A patch rich in glutamate is an awkward thing to cover: a binder has to displace water from charged groups, with few nonpolar side chains available to repay the cost. That was the problem at this site on interleukin-15-like isoform X1 from Anoplopoma fimbria, where a largely acidic helical face lay beside a polar loop. All structures and binding effects here were computed, not measured, and may be mistaken.

Target sequence: MLRGRLSPASLYLCLVCLLGLPTQPAAKPCRTEDLLTRLNKTIINTTLQDLTSRLYTPTREDFQQKCPRSTLRCLSAEIHVLFEEWKTITVQAPGELRMKSMLEKLQLYFSEKEPMCRKCELLQEKNAEEFLKQLHEIIQMANMICSKDF

Starting minibinder, 91 residues: GVLQIVFESPKRKKRMILFVPKNSNISPELLEKLAEFIESIKDLSTDEIIEKLAEFLEKNGGEIKFVARSERVTKVKVSLSGEPLVLIIRQ

Structure prediction before any mutation:
């Protein structure tokens, strides 16, 4: 424990923030907090149980190993399908635009060079609840990556 | 509250989902006719499917209300027997 003192690394990081020095390329924002919050609210929405669509669901390995950008693109496309069903069956459906926008921006954090990625339509199909929980796990992994870069 | 009818086209790596409100006023006969029709055209391109669906709907008292396209998803809003239906086509 640093009993009543800041570590030199913590003080340095505060100075970097105050001086406006980039800690990472400024063109690659990695914001996951609002997305995780919205996903938690979406998952607990009671009308989720009325959805019966099957969604292409990337694995954690698809995201972690070679294909983070393609994975996020696939998830964003499936979010659109899911929310179109949701809006069709109830007026209590949550809003899509904010979540889709944040997923699209998160894609920009990851490299465009992904040489051997499975196409979205070849992925395993899951129900809406399983899909959203897997999406939440993938965004948590993205959050861990963002945290390491600071 | 929604009935889903799924159509698979392995040739085109395409999946279509027709969403029908459970309490719709569409006769079971007409809904079966629509499902059989979509099954018969599922291997066509998305543009051809939309064209033939519009023809089917015109003959059966319906219409396409709206088509929204993105890279991997096409949403087709349909009116049939005064009821809203949604066809989602994805690749």
């Amino acid at each position: 424990m640093l009993r009543g003192r800041l570590s030199p690394a913590s003080l340095y990081l505060c100075l970097v923030c105050l001086l406006g020095l980039p800690t990472q390329p400024a063109a690659k924002p990695c914001r996951t907090e609002d997305l995780l919050t919205r996903l938690n609210k979406t998952i607990i929405n009671t009308t989720l149980q009325d959805l019966t669509s099957r969604l292409y669901t990337p694995t954690r390995e698809d995201f972690q190993q070679k294909c983070p950008r393609s994975t996020l693109r696939c998830l964003s496309a499936e979010i659109h399908v899911l929310f179109e069903e949701w809006k069709t069956i109830t007026v209590q459906a949550p809003g899509e635009l904010r979540m889709k926008s944040m997923l699209e921006k998160l894609q920009l954090y990851f490299s465009e060079k992904e040489p051997m990625c499975r196409k979205c339509e070849l992925l395993q199909e899951k129900n809406a609840e399983e899909f959203l929980k897997q999406l939440h796990e993938i965004i948590q992994m993205a959050n861990m990556i963002c945290s390491k870069d600071f | 509250g929604v009935l889903q009818i799924v159509f698979e086209s392995p040739k085109r790596k395409k999946r279509m989902i027709l969403f029908v409100p459970k309490n719709s006023n569409i006769s079971p006969e007409l809904l079966e006719k629509l499902a059989e029709f979509i099954e018969s055209i599922k291997d066509l391109s998305t543009d051809e499917i939309i064209e033939k669906l519009a023809e089917f709907l015109e003959k059966n008292g319906g219409e396409i209300k709206f088509v929204a396209r993105s890279e991997r998803v096409t949403k087709v809003k349909v009116s049939l027997s005064g009821e809203p239906l949604v066809l989602i086509i994805r690749q």

The starting design had no reliably modelled position on the target. Substitutions below always refer to the binder.

## Mutant 1: V73T/R90K

V73T/R90K was predicted to bind worse than the start. It added a hydroxyl to strand 4 and exchanged one positive side chain for another on strand 5. Neither design docked convincingly, so contacts could not explain the decline.

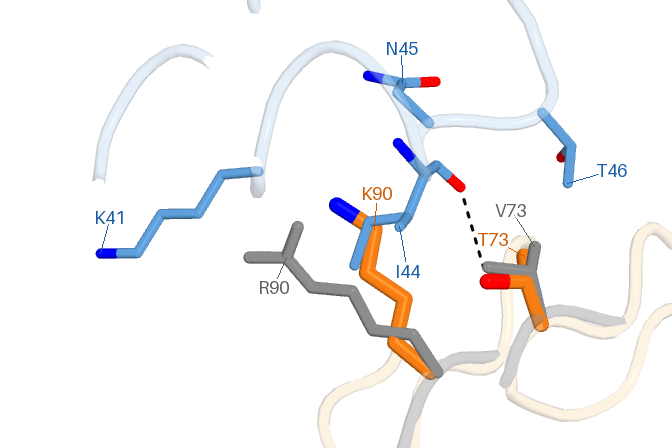
V73T and R90K near target K41, I44, N45 and T46, with the old binder overlaid on the new pose (old side chains gray, new ones orange, target residues blue). Dashes in these pictures mark polar contacts in a single prediction; some don't hold up in repeat predictions, and the text doesn't count them.

## Mutant 2: F19R/Q91F

The predicted effect of F19R/Q91F was negative. A ring on strand 2 became a charge, and the polar last residue became aromatic. The binder's placement remained too uncertain to interpret.

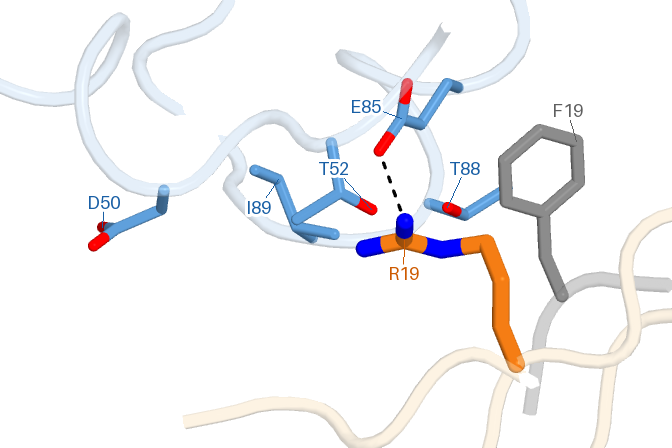
F19R with target D50, T52, E85, T88 and I89.

## Mutant 3: F19W/R72K/R90W

F19W/R72K/R90W was also predicted to bind worse. Bulky tryptophans on strands 2 and 5, plus a loop lysine, produced no trustworthy complex, and the start remained the working design.

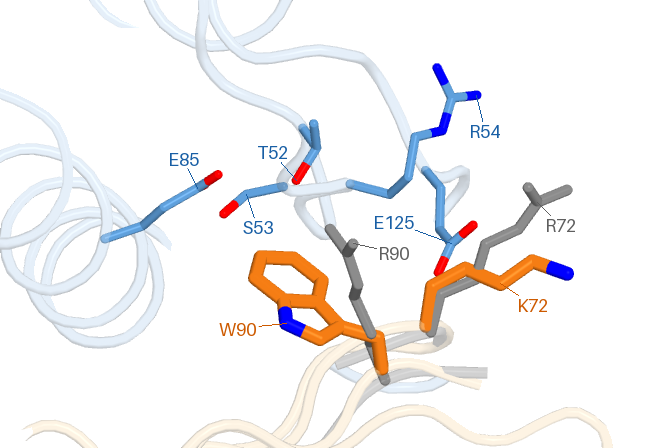
R90W and R72K near target T52, R54, E85 and E125, with the old binder overlaid on the new pose.

## Mutant 4: K75N/I88F

K75N/I88F was predicted to bind far better and became the working design. A credible interface appeared: N75 on strand 4 hydrogen-bonded to target E84, while F88 on strand 5 lay against target E84 and E85. Glutamate has a hydrocarbon stem below its charged tip, and a broad ring may have covered those stems better than isoleucine could. Neither substitution was tested alone.

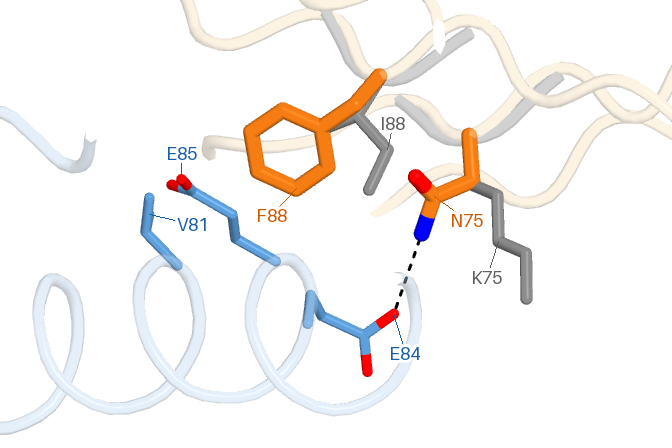
I88F and K75N near target V81, E84 and E85, with the old binder overlaid on the new pose.

## Mutant 5: V2L/K13R/R15V/F88W

V2L/K13R/R15V/F88W had a strongly negative predicted effect, and the docking became unreliable again. V2 and K13 had only grazed the target, but R15 on strand 2 had hydrogen-bonded to target T52 and rested against R54. Valine's side chain could not supply those bonds, and tryptophan may have been too large for F88's place.

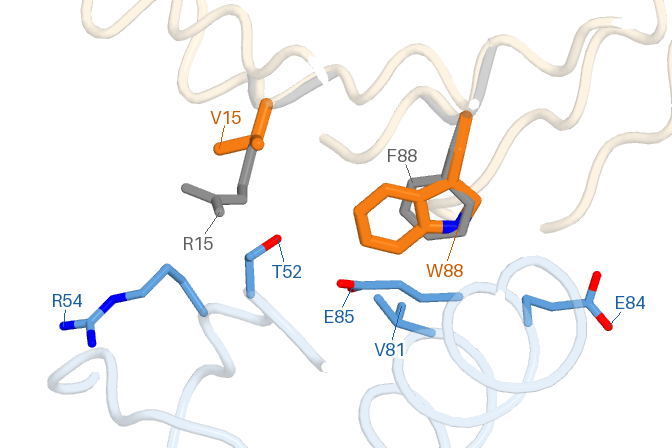
F88W and R15V near target T52, R54, E84 and E85, with the mutant overlaid on the earlier pose.

## Mutant 6: V6I/F19Y/E71M/V86N

With V6I/F19Y/E71M/V86N, the design was predicted to bind far worse and lost its defined placement. F19 had covered target T88 and I89, and V86 had also leaned on T88. New polar groups plausibly suited this methyl-rich patch poorly. V6 and E71 had made little or no contact.

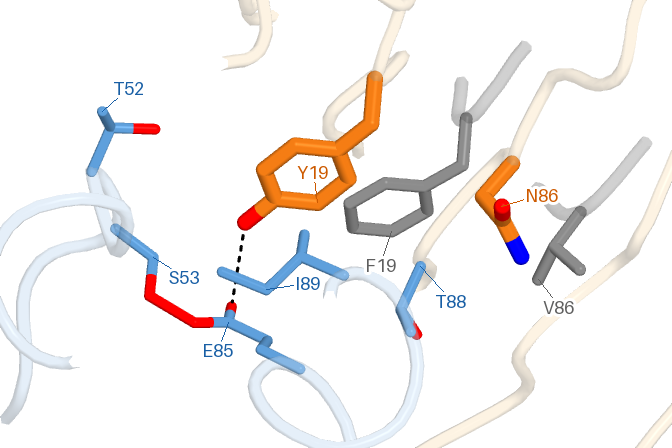
F19Y and V86N with target T52, S53, E85, T88 and I89.

## Mutant 7: V2M/R72K/N75K

The predicted effect of V2M/R72K/N75K was positive, and all three were carried forward. Loop residue R72 had only brushed the target, whereas K72 formed a salt bridge with target E121. Restoring K75 turned the hydrogen bond to target E84 into another salt bridge. M2 stayed peripheral, and R15 lost its bond to the side chain of target T52. Charge pairing probably outweighed that loss.

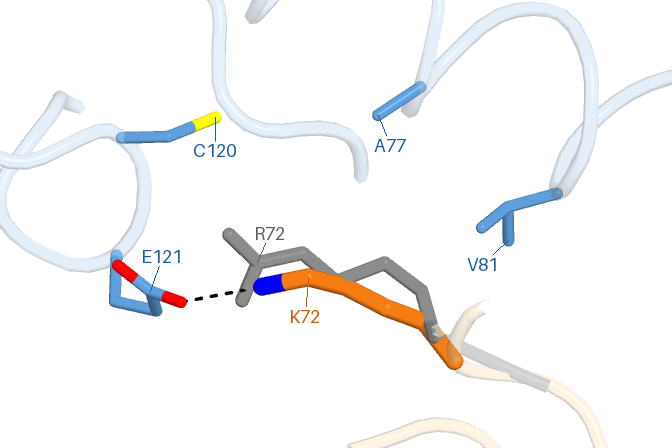
R72K with target A77, V81, C120 and E121.

## Mutant 8: K72R/V86T/F88L

K72R/V86T/F88L left predicted binding about the same and was not adopted. R72 paired with target E78 in place of E121, T86 still met target T88, and L88 kept contact with target E85 but not E84. Binder Q4 and F19 gained some packing, so gains and losses may have cancelled.

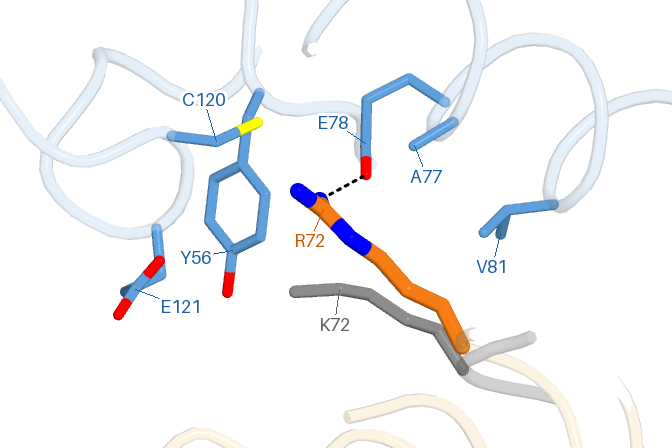
K72R with target Y56, A77, E78, C120 and E121.

## Mutant 9: K13R/R15M

K13R/R15M, both on strand 2, was predicted to bind far worse, with no dependable docking. K13 had been marginal, while R15 had bonded to the backbone of target T52. Methionine kept much of arginine's length but none of its side-chain hydrogen-bond donors, making R15M the likelier cause.

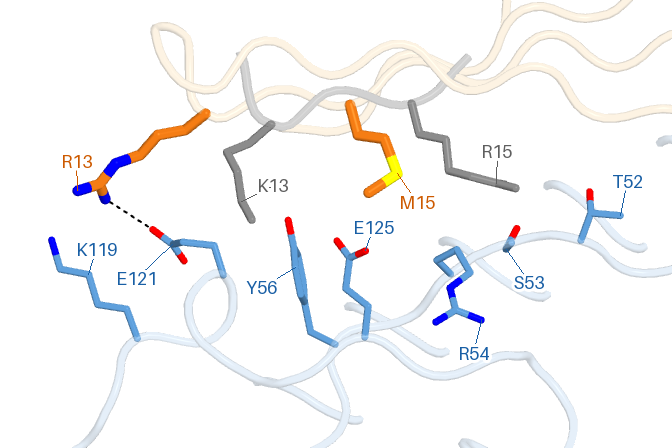
K13R and R15M with target T52, R54, Y56 and E121.

## Mutant 10: R15Q/F37H/K72R

For R15Q/F37H/K72R, the predicted effect was strongly negative. Q15 bonded to the backbone of target R54 but gave up arginine's hold on T52. New contacts, including a salt bridge from binder E8 to target R54, did not compensate. Since K72R had been tolerated in mutant 8, suspicion fell on R15Q or on F37H, which lay off the interface in helix 1 and might have disturbed the fold.

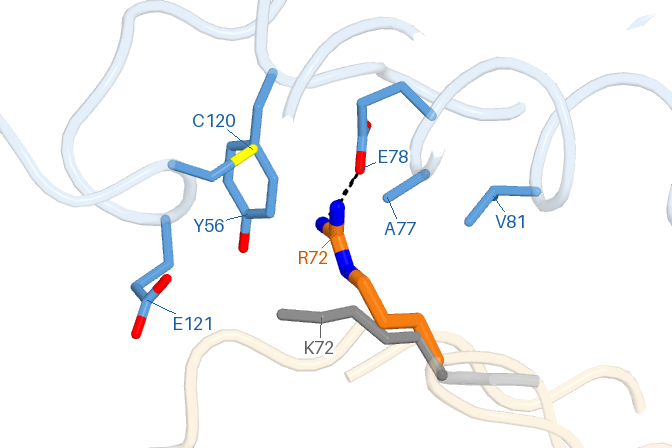
K72R with target Y56, E78, V81 and E121.

## Mutant 11: Q4P/K13R/F19H/V86A

Q4P/K13R/F19H/V86A was predicted to bind far worse. Proline erased Q4's hydrogen bonds to target T52 and the D50 backbone, and may have distorted strand 1. H19 put a more polar ring on target T88 and I89, while A86 scarcely reached T88. R13 gained a bond to the backbone of target E121, but binder R15 ended up near the like charge of target R54. Several of these changes could have contributed.

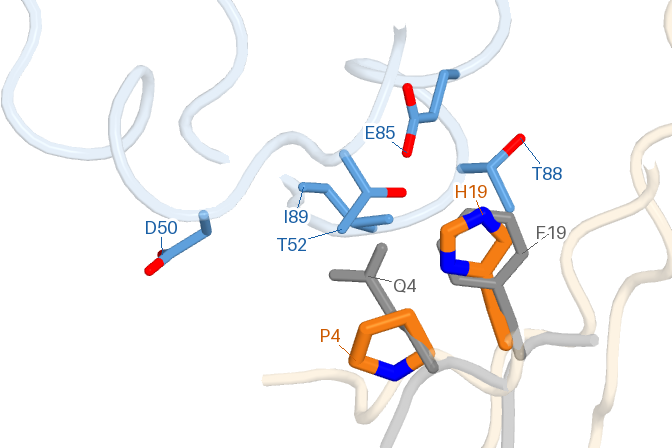
F19H and Q4P with target D50, T52, E85, T88 and I89.

## Mutant 12: Q4K/T46V/S70G/F88L

A large negative effect was predicted for Q4K/T46V/S70G/F88L. K4 gained a salt bridge to target E85 but lost the hydrogen bond to T52. Glycine on strand 3 removed S70's hydrogen bond and packing with target H80. Position 46 lay off the interface and F88L had been tolerated before, so the lost hydrogen bonds were the likelier explanation.

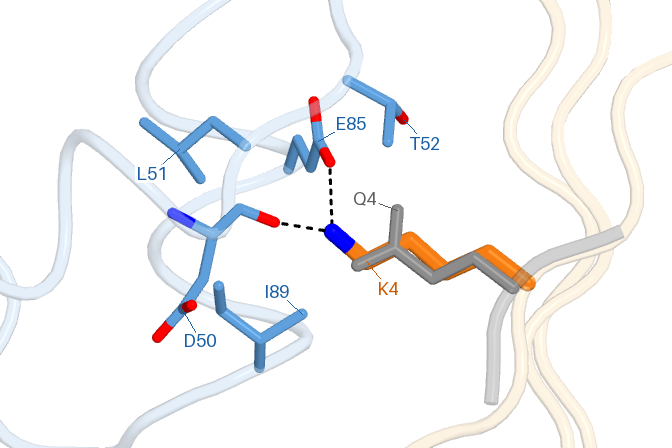
Q4K with target D50, L51, T52, E85 and I89.

## Mutant 13: K11S/E32K/A35V/K77Y

K11S/E32K/A35V/K77Y was predicted to bind better and became the working design. None of these positions, spread over a loop, helix 1 and strand 4, consistently touched the target before or after. The backbone of binder E71 gained a hydrogen bond to target H80, suggesting an indirect adjustment, but the contacts did not reveal which substitution helped.

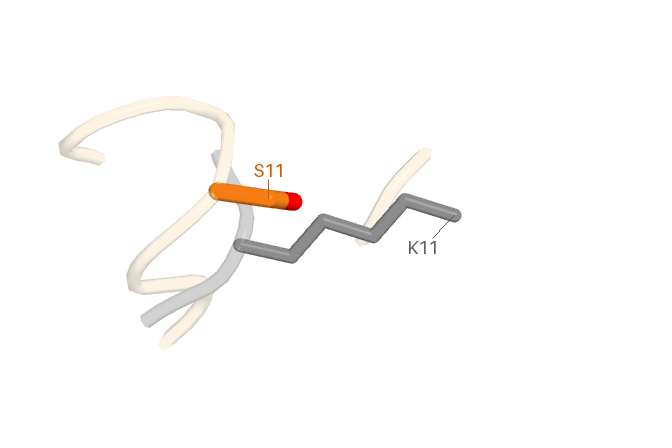
K11S, with no target residue near enough to draw.

## Mutant 14: F19G/R90E

The predicted effect of F19G/R90E was strongly negative, and the binder could no longer be placed reliably. R90 had lain across target Y56 and V81 and paired with E78, which a glutamate would be expected to repel. Glycine meanwhile removed the ring covering target T88 and I89. Either loss might have sufficed.

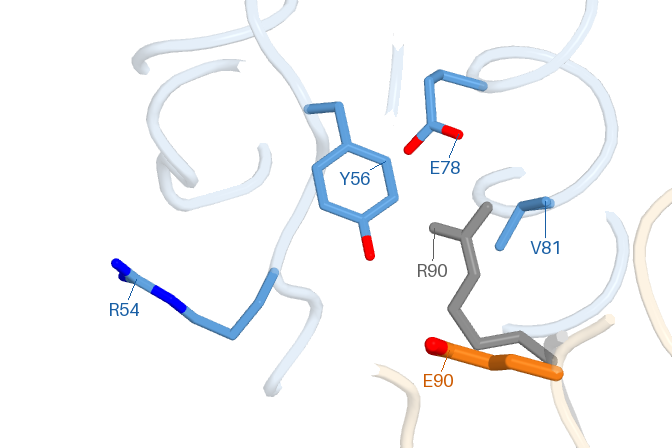
R90E near target R54, Y56, E78 and V81, with the mutant overlaid on the earlier pose.

## Mutant 15: R15N/F19K

R15N/F19K was predicted to bind far worse and gave no convincing complex. Asparagine was probably too short to reach the backbone of target T52 as arginine had, and lysine brought a charge to where F19 had covered target T88 and I89.

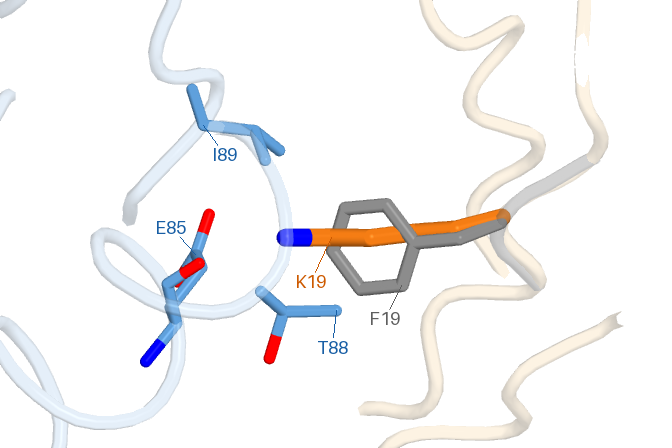
F19K near target E85, T88 and I89, with the mutant overlaid on the earlier pose.

## What the target wants

The best design was mutant 13, which differed from the start by V2M/K11S/E32K/A35V/R72K/K77Y/I88F. It was predicted to bind far better than the start, through a confidently modelled interface.

Final sequence: GMLQIVFESPSRKKRMILFVPKNSNISPELLKKLVEFIESIKDLSTDEIIEKLAEFLEKNGGEIKFVARSEKVTKVYVSLSGEPLVLFIRQ

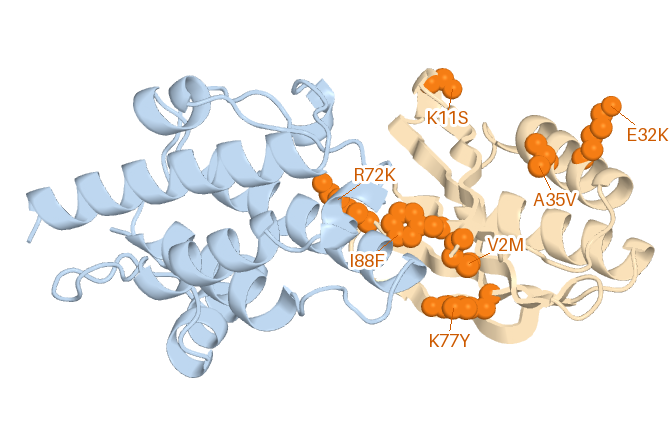
The final complex, with the target pale blue, the binder pale orange and side chains that differ from the start as orange spheres.

Along the acidic face, the predictions favored well-placed positive side chains: binder K75 paired with target E84, and R90 with target E78. Position 72 appeared to accept lysine or arginine, and K72 finished against target A77. Nonpolar packing accompanied these charges, with binder F19 and V86 over the target's T88/I89 patch, V73 on target V81 and E84, I17 on target E85, and F88 across target E84 and E85. Threonine at 86 and leucine at 88 were tolerated in one combination.

The polar edges favored hydrogen-bonding side chains: binder Q4 for target D50 and T52, the long R15 for the T52 backbone, and S70 for target H80. Binder E71 also engaged H80 and formed a salt bridge with target K100.

The predictions argued against replacing binder R15 or F19, putting an acid at 90, or stripping hydrogen bonds from 4 and 70, although each of those changes was only tested alongside others. A new salt bridge was no guarantee of improvement when existing contacts were lost with it.